Engineer: The target is an HTH lysR-type domain-containing protein from Pseudomonadota.

Target sequence: MDKLRALELFIATCEEGSFAAASAYCNTDPSAVSKAISRLEAQLQVTLIQRSTRQLSVTDAGKQYLSTARKLLQELSACEGEIKHLNDSPSGVLKVNSAVCYGHLYLRPVLAAFCAHYPEIKLDLQINDLHTDVIESGVDIAIRTGYVKDSRLVAKRLSPMDFFVCASPDYLDKNGIPELRDDFKAHHWIGFRIKETQQLQPIYLPDEQGDYALYDLEPSHITDDGEMMVAMCEDGLGFAQLPHFLAKAGLESGKLVSVYPHFRPPQIENGVFAIYPKRTYLPAKVRVFLSFLADALEKQNESAYQTWAEQVAYVR

Starting minibinder: QKKLKARLKIAIKIYKRNKKFYKKIKKKLKKNGSSKRLKEKAKYYKKFLKNLKKRIRKFRRALR

Here is the predicted structure of the unmutated complex.
Amino acid sequence: MDKLRALELFIATCEEGSFAAASAYCNTDPSAVSKAISRLEAQLQVTLIQRSTRQLSVTDAGKQYLSTARKLLQELSACEGEIKHLNDSPSGVLKVNSAVCYGHLYLRPVLAAFCAHYPEIKLDLQINDLHTDVIESGVDIAIRTGYVKDSRLVAKRLSPMDFFVCASPDYLDKNGIPELRDDFKAHHWIGFRIKETQQLQPIYLPDEQGDYALYDLEPSHITDDGEMMVAMCEDGLGFAQLPHFLAKAGLESGKLVSVYPHFRPPQIENGVFAIYPKRTYLPAKVRVFLSFLADALEKQNESAYQTWAEQVAYVR
Amino acid sequence: QKKLKARLKIAIKIYKRNKKFYKKIKKKLKKNGSSKRLKEKAKYYKKFLKNLKKRIRKFRRALR
């Protein structure tokens, strides 16, 4: 008697509640099921299933053995599946969802090289800032700024997200530069409305010690679009708190001035993340995209960003 | 030339304000020299001020 087969028959009997039901489920006869279980009991020198005249019941030893048998068969099945996937070639439709500004500025330059390297992969690229249920929408990978923890999903950080407190030079020349933290109350602010929650993004300013802390103010203008927020700030409508990837072009051209050093909000969950379903076997198309993206962005995000941040004058 | 003077004035004012923050951070570091958070913050302010000082010198040269 194959021990793996005996474990399968034992599990089926515990789950189905009779030898007859287990034998039907496993496509065998009830005497084979009964014999397999009796052999396990003989090897262990204990009773796993009590056989009354009316019903089967699982003993305490049987419950313990059942838990272990399920785990062992699950682990073996996972290993065999992983071995079968060692030779997977990257192919098929890869569904990617990305935040608008991040997709256009940082994802787009990587895609041409990726597709040239993996010609059997067809991209299905969705660009929006809406929260998408990754599981229900069938998206293979979502790229988001920030994330909500979900045990069904993996969240891999692609980069940190730094912010700048910006205004145009013309705005500053006309309205002055705040000396004290409370002087910002006399200035115009462009608030960002988060589409999913309809809440305004919190604003952070340095306190008296130079630590960034929440600053309560009423924005003068509000938008739910990152490119519009940049344009409004460049056009002199007020201050804006811009993530680095939105601020970069304006700071480089001199259309924007940063009045403080860049900062990271105190929430540890801030960053740009790749979010994808937790799976025993990640499809080859997903694995290679994640690896390719991480390598490309790491070179851009860590080395290139640090070099850029050290060289930016913040007033051009 | 008027635009350049305005840019220099902006740069000087931003520099002075942020130098006050940097001095406060350095004072805290003397008391808590092992703080990773304070060391990182001092690094950010130091780089920011260094770059802005370079820019101020360039503005002054261009106005001569």

Analyst: All structures and outcomes here come from computational prediction, and none is measured in an assay.

Engineer: What does Y44Q, in the binder's second helix, do?

Analyst: Computed binding goes up, and this becomes the working design. The tyrosine rests against the target's H262. Glutamine instead lies against P261 and hydrogen-bonds to the backbone of H262, while the binder's R17 gains a bond to the backbone of target P178. A flexible amide probably suits this loop because it can pair with exposed backbone.

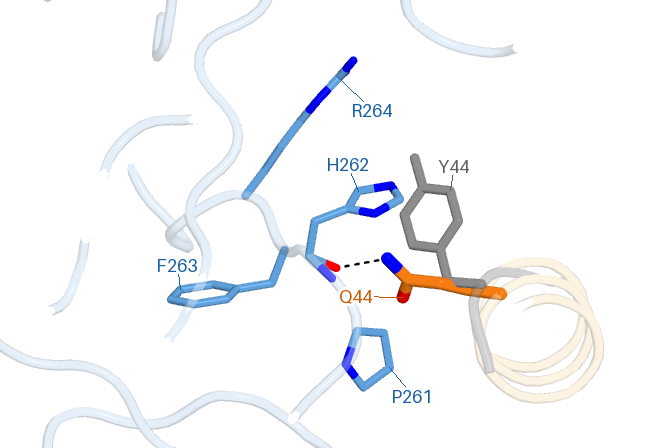
Y44Q beside target P261, H262, F263 and R264, with the old side chain gray, the new one orange and the target's residues blue. Only one of the repeated predictions is pictured each time, with dashes for its possible hydrogen bonds; only those that persist from model to model count as bonds in the text.

Engineer: What about R7A/R37Y/K47P/R55K on top of that?

Analyst: Computed binding drops sharply, so none is kept. In the first helix, R7A gives up contact with target P169 and a hydrogen bond to the backbone of R316. In the second, R37Y and K47P remove salt bridges to the target's D211 and E310. K55 only grazes target Y314, whereas the arginine bonds to the backbone of V315. Proline may also distort the helix, but the blame cannot be assigned to any one substitution.

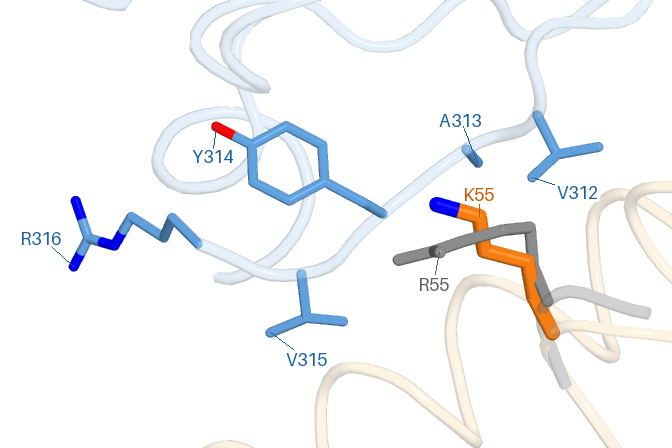
R55K with the target's V312, A313, Y314, V315 and R316.

Engineer: How does R37N/F48L/N51Y/F59E fare?

Analyst: Computed binding is about the same, and the working design stays. N37 trades the salt bridge with target D211 for a hydrogen bond. L48 still touches the target's Y260 and P261, but loses Y314. Position 51 moves its backbone hydrogen bond from target E310 to L251, and E59 abandons the phenylalanine's contacts with V315 and R316. The binder also shifts on the target, so new contacts may offset lost ones.

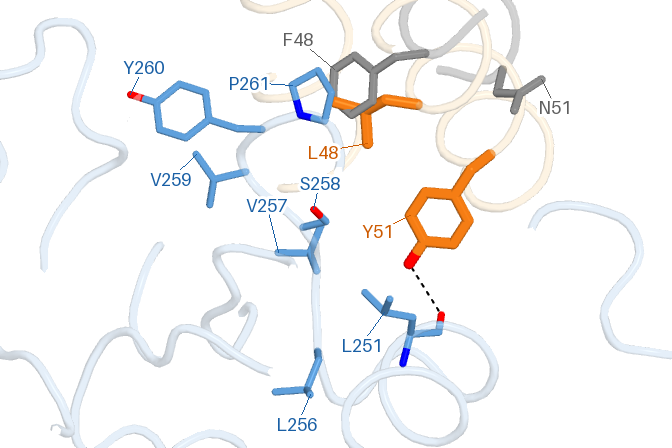
F48L and N51Y near the target's L251 and its L256 to P261 stretch.

Engineer: And A11E, in the first helix?

Analyst: It lowers computed binding and is dropped. Alanine sits against the target's V315, whereas glutamate just brushes V257. The binder's I10, I14 and F48 also lose contact with target V315, I177 and Y314, respectively. A long, charged side chain may unsettle the nonpolar packing nearby.

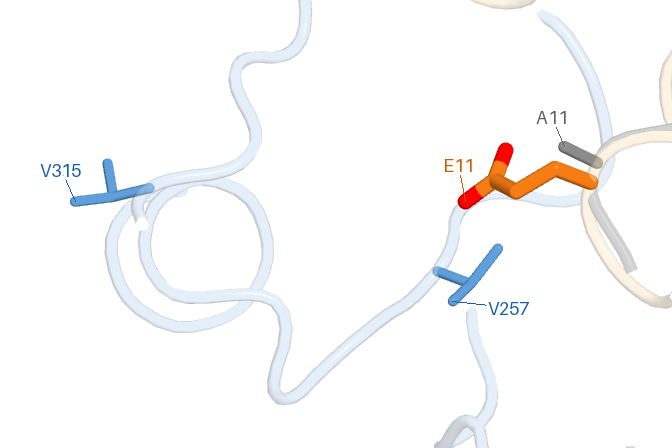
A11E with target V257 and V315.

Engineer: What happens with A6M/A11D/K41R/R55N?

Analyst: Computed binding rises, and all four enter the working design. Alanine at position 6 hardly reaches target D173, but methionine lies against both D173 and P169. R41 keeps the lysine's hydrogen bond to the backbone of target G210 and forms a salt bridge with D211. The binder's F48 adds contacts with target S258 and V259.

There are losses too. D11 gives up target V315 and only skims V257, and N55 has no steady partner in this model, where the arginine held V315 and R316. No substitution can be credited alone, though an acidic residue at position 11 is evidently tolerable in this combination.

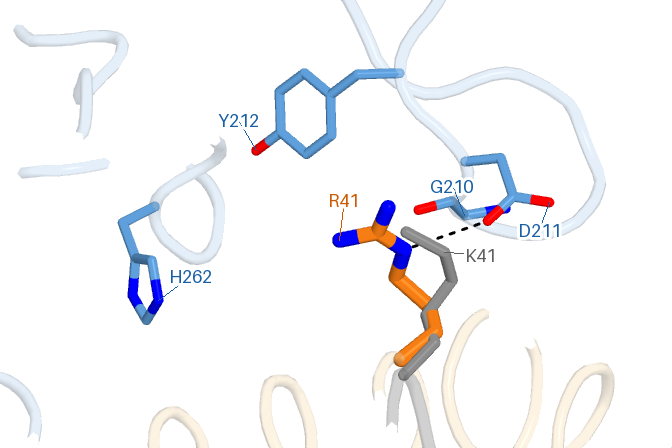
K41R with the target's G210, D211, Y212 and H262.

Engineer: Does M6Q change anything?

Analyst: Computed binding holds level, so methionine stays. Glutamine keeps the contacts with target P169 and D173 and adds hydrogen bonds to D170 and D173. These bring no evident gain, perhaps because exposed polar groups already bond well with water.

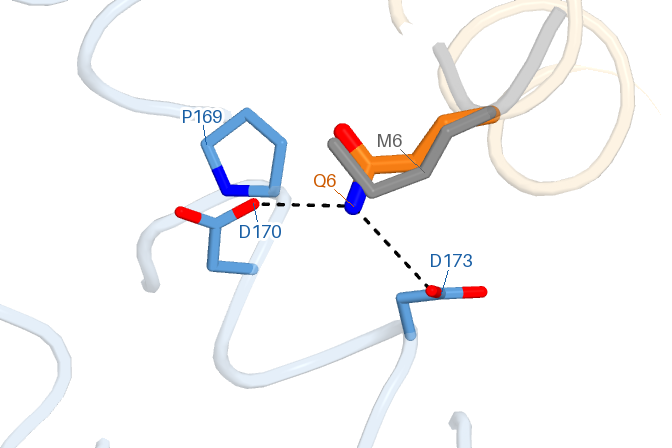
M6Q beside target P169, D170 and D173.

Engineer: What does R17I do in the first helix?

Analyst: Up goes computed binding, and I17 joins the working design. Arginine hydrogen-bonds to the backbone of target P178 and V259 and touches E179 and Y260. Isoleucine gives up those bonds and settles against I177 and E179. Elsewhere, the binder's F59 gains contact with target V315, while R41 loses G210. A compact nonpolar side chain plausibly suits this spot by extending the hydrophobic face that the binder's I10 and I14 present to target I177.

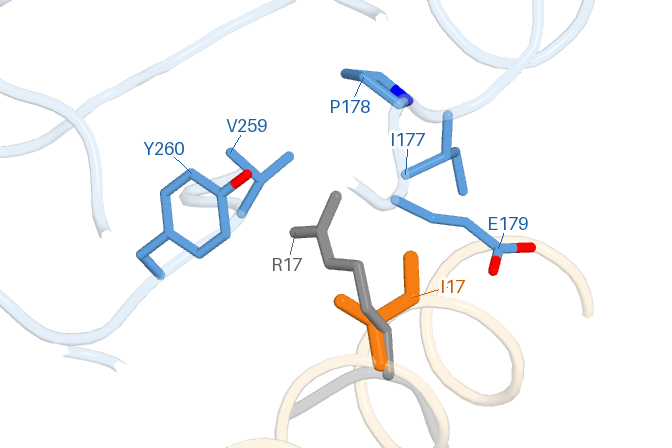
R17I among the target's I177, P178, E179, V259 and Y260.

Engineer: How about M6K/R7A/N18V/R37H?

Analyst: Computed binding falls a long way, and the set is discarded. K6 forms a salt bridge with target D170, and H37 hydrogen-bonds to D211, which the arginine now barely reaches. However, A7 loses the contact with target V257, and V18 lacks the amide that asparagine uses to bond to the backbone of V259. The binder's I10 and F21 lose some packing as well. R7A has now appeared in two steep falls, which makes it a suspect, but it comes with other substitutions both times.

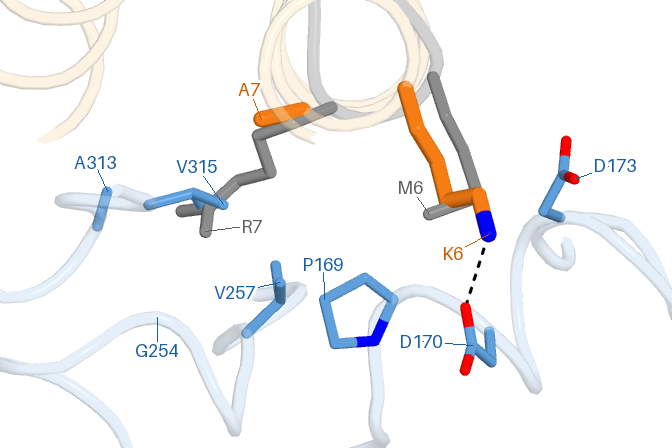
M6K and R7A with target P169, D170, D173, G254, V257, A313 and V315.

Engineer: What comes of K5R/F21L/K24A/K58A?

Analyst: Computed binding barely moves, and the working design is unchanged. Neither lysine nor arginine at position 5 has a steady target contact. L21 touches the same target residues as phenylalanine: P206, E208, G210 and Y260. A24 loses a hydrogen bond to the backbone of target E208 but meets Q209, and A58 loses one to the backbone of V315. Those lysine bonds seem dispensable, at least in this combination.

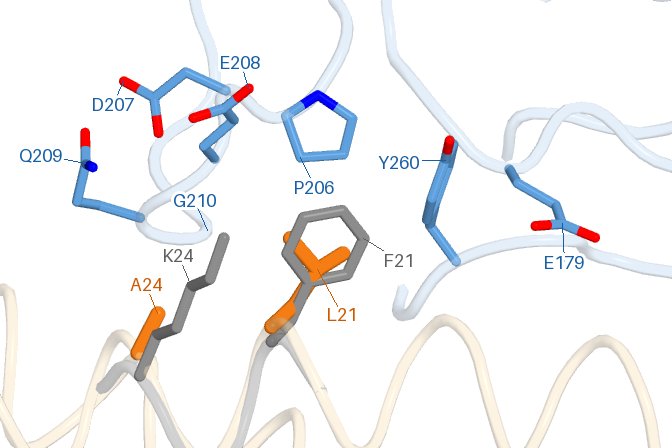
F21L and K24A near the target's E179, Y260 and P206 to G210 stretch.

Engineer: And M6I?

Analyst: There is no real change in computed binding, so M6 remains. Isoleucine keeps target D173 but loses P169 and D170. With methionine, glutamine and isoleucine performing alike, the exact contacts at position 6 appear to matter little.

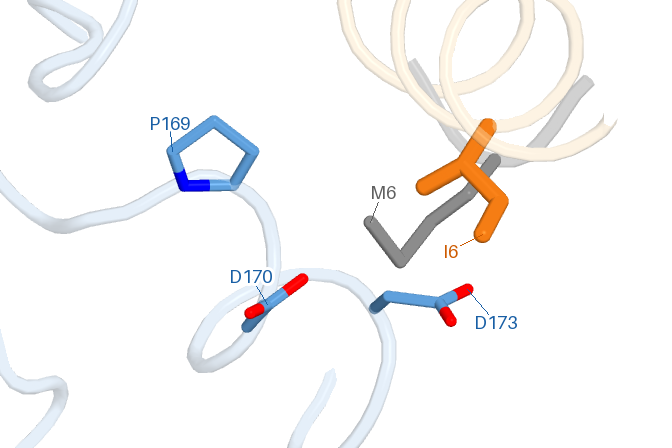
M6I beside target P169, D170 and D173.

Engineer: What does F21L do by itself?

Analyst: Computed binding stays about where it is, and F21 is retained. Leucine loses target E208 but still covers P206, G210 and Y260. This suggests that a sizeable hydrophobic side chain is enough here, with no need for an aromatic ring.

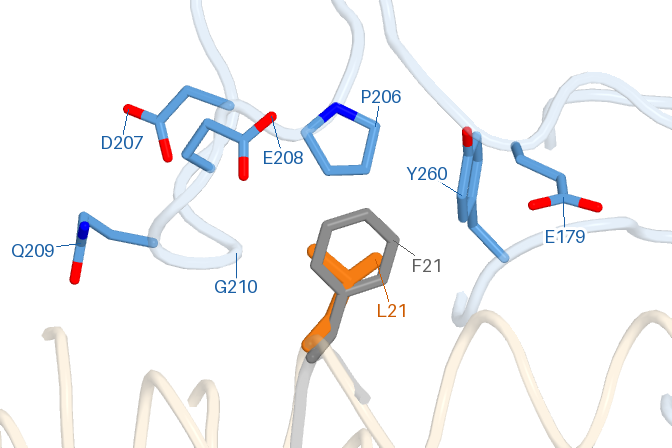
F21L with target E179, P206, D207, E208, Q209, G210 and Y260.

Engineer: What about I17V?

Analyst: That leaves computed binding essentially unchanged, and isoleucine stays. The shorter valine still touches target E179 but no longer reaches I177. So that particular contact probably does not explain the gain from R17I. Having a compact nonpolar residue in place of a long, charged one may be what counts.

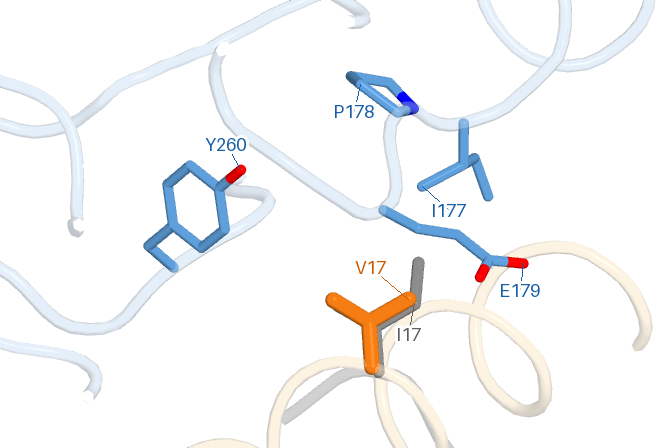
I17V among target I177, P178, E179 and Y260.

Engineer: How does K58Y fare, near the end of the second helix?

Analyst: Computed binding is much the same, so it is not adopted. Lysine hydrogen-bonds to the backbone of target V315, while tyrosine finds no steady partner. The binder's N55, which does reach the target in the working design, switches a backbone bond from V315 to Y314. The lysine's bond again looks optional.

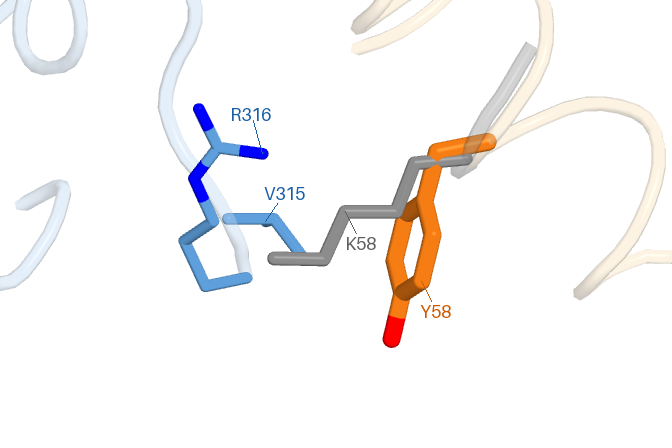
K58Y with target V315 and R316.

Engineer: And K9E, in the first helix?

Analyst: Computed binding is little affected, and K9 stays. The charge reversal removes a salt bridge with target D173 and leaves glutamate without a steady contact. The binder's F48, K54 and N55 also lose some packing on target A313 or Y314. The contacts don't explain why these losses cost so little.

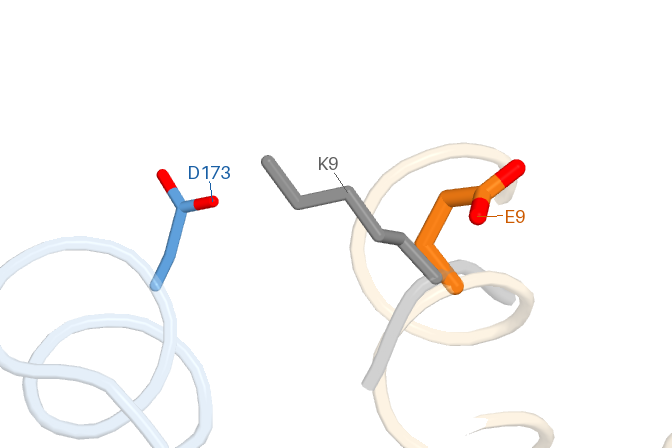
K9E beside target D173.

Engineer: Which design is best overall?

Analyst: The one carrying A6M/A11D/R17I/K41R/Y44Q/R55N. Its computed binding is far above the starting design's, and its interface is predicted with confidence.

Final sequence: QKKLKMRLKIDIKIYKINKKFYKKIKKKLKKNGSSKRLKERAKQYKKFLKNLKKNIRKFRRALR

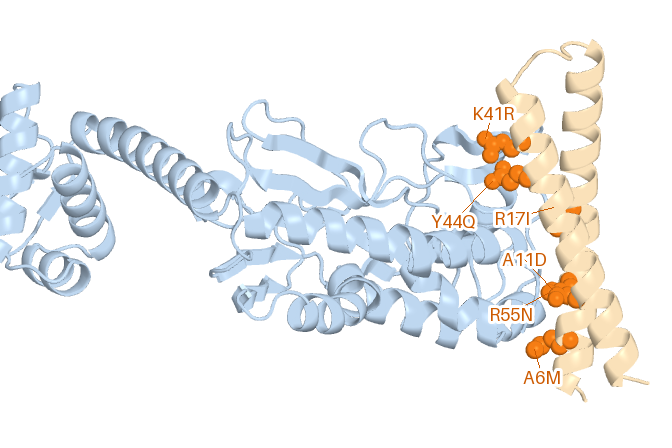
The whole final complex, with the target pale blue, the binder pale orange and the side chains that differ from the start as orange spheres.

Engineer: So what does this target want from a binder?

Analyst: The predictions favor a hydrophobic face on the first helix. The binder's I10 and I14 cover target P169, L172, I177 and V259, with isoleucine or valine at 17 and phenylalanine or leucine at 21. On the second helix, F48, L52 and F59 lie against the target's V259 to P261 and V312 to V315 stretches.

Around these, the models place polar side chains that bond to target backbone, including N18, Y45, N51 and N55, and they prefer glutamine to tyrosine at 44. Binder positions 6, 9 and 58 tolerate variation, and an extra hydrogen bond or salt bridge does not guarantee better computed binding.

The predictions argue against returning to arginine at 17 or introducing glutamate at 11. More tentatively, because the evidence comes from combined substitutions, they favor keeping R7 and N18 and avoiding proline at 47.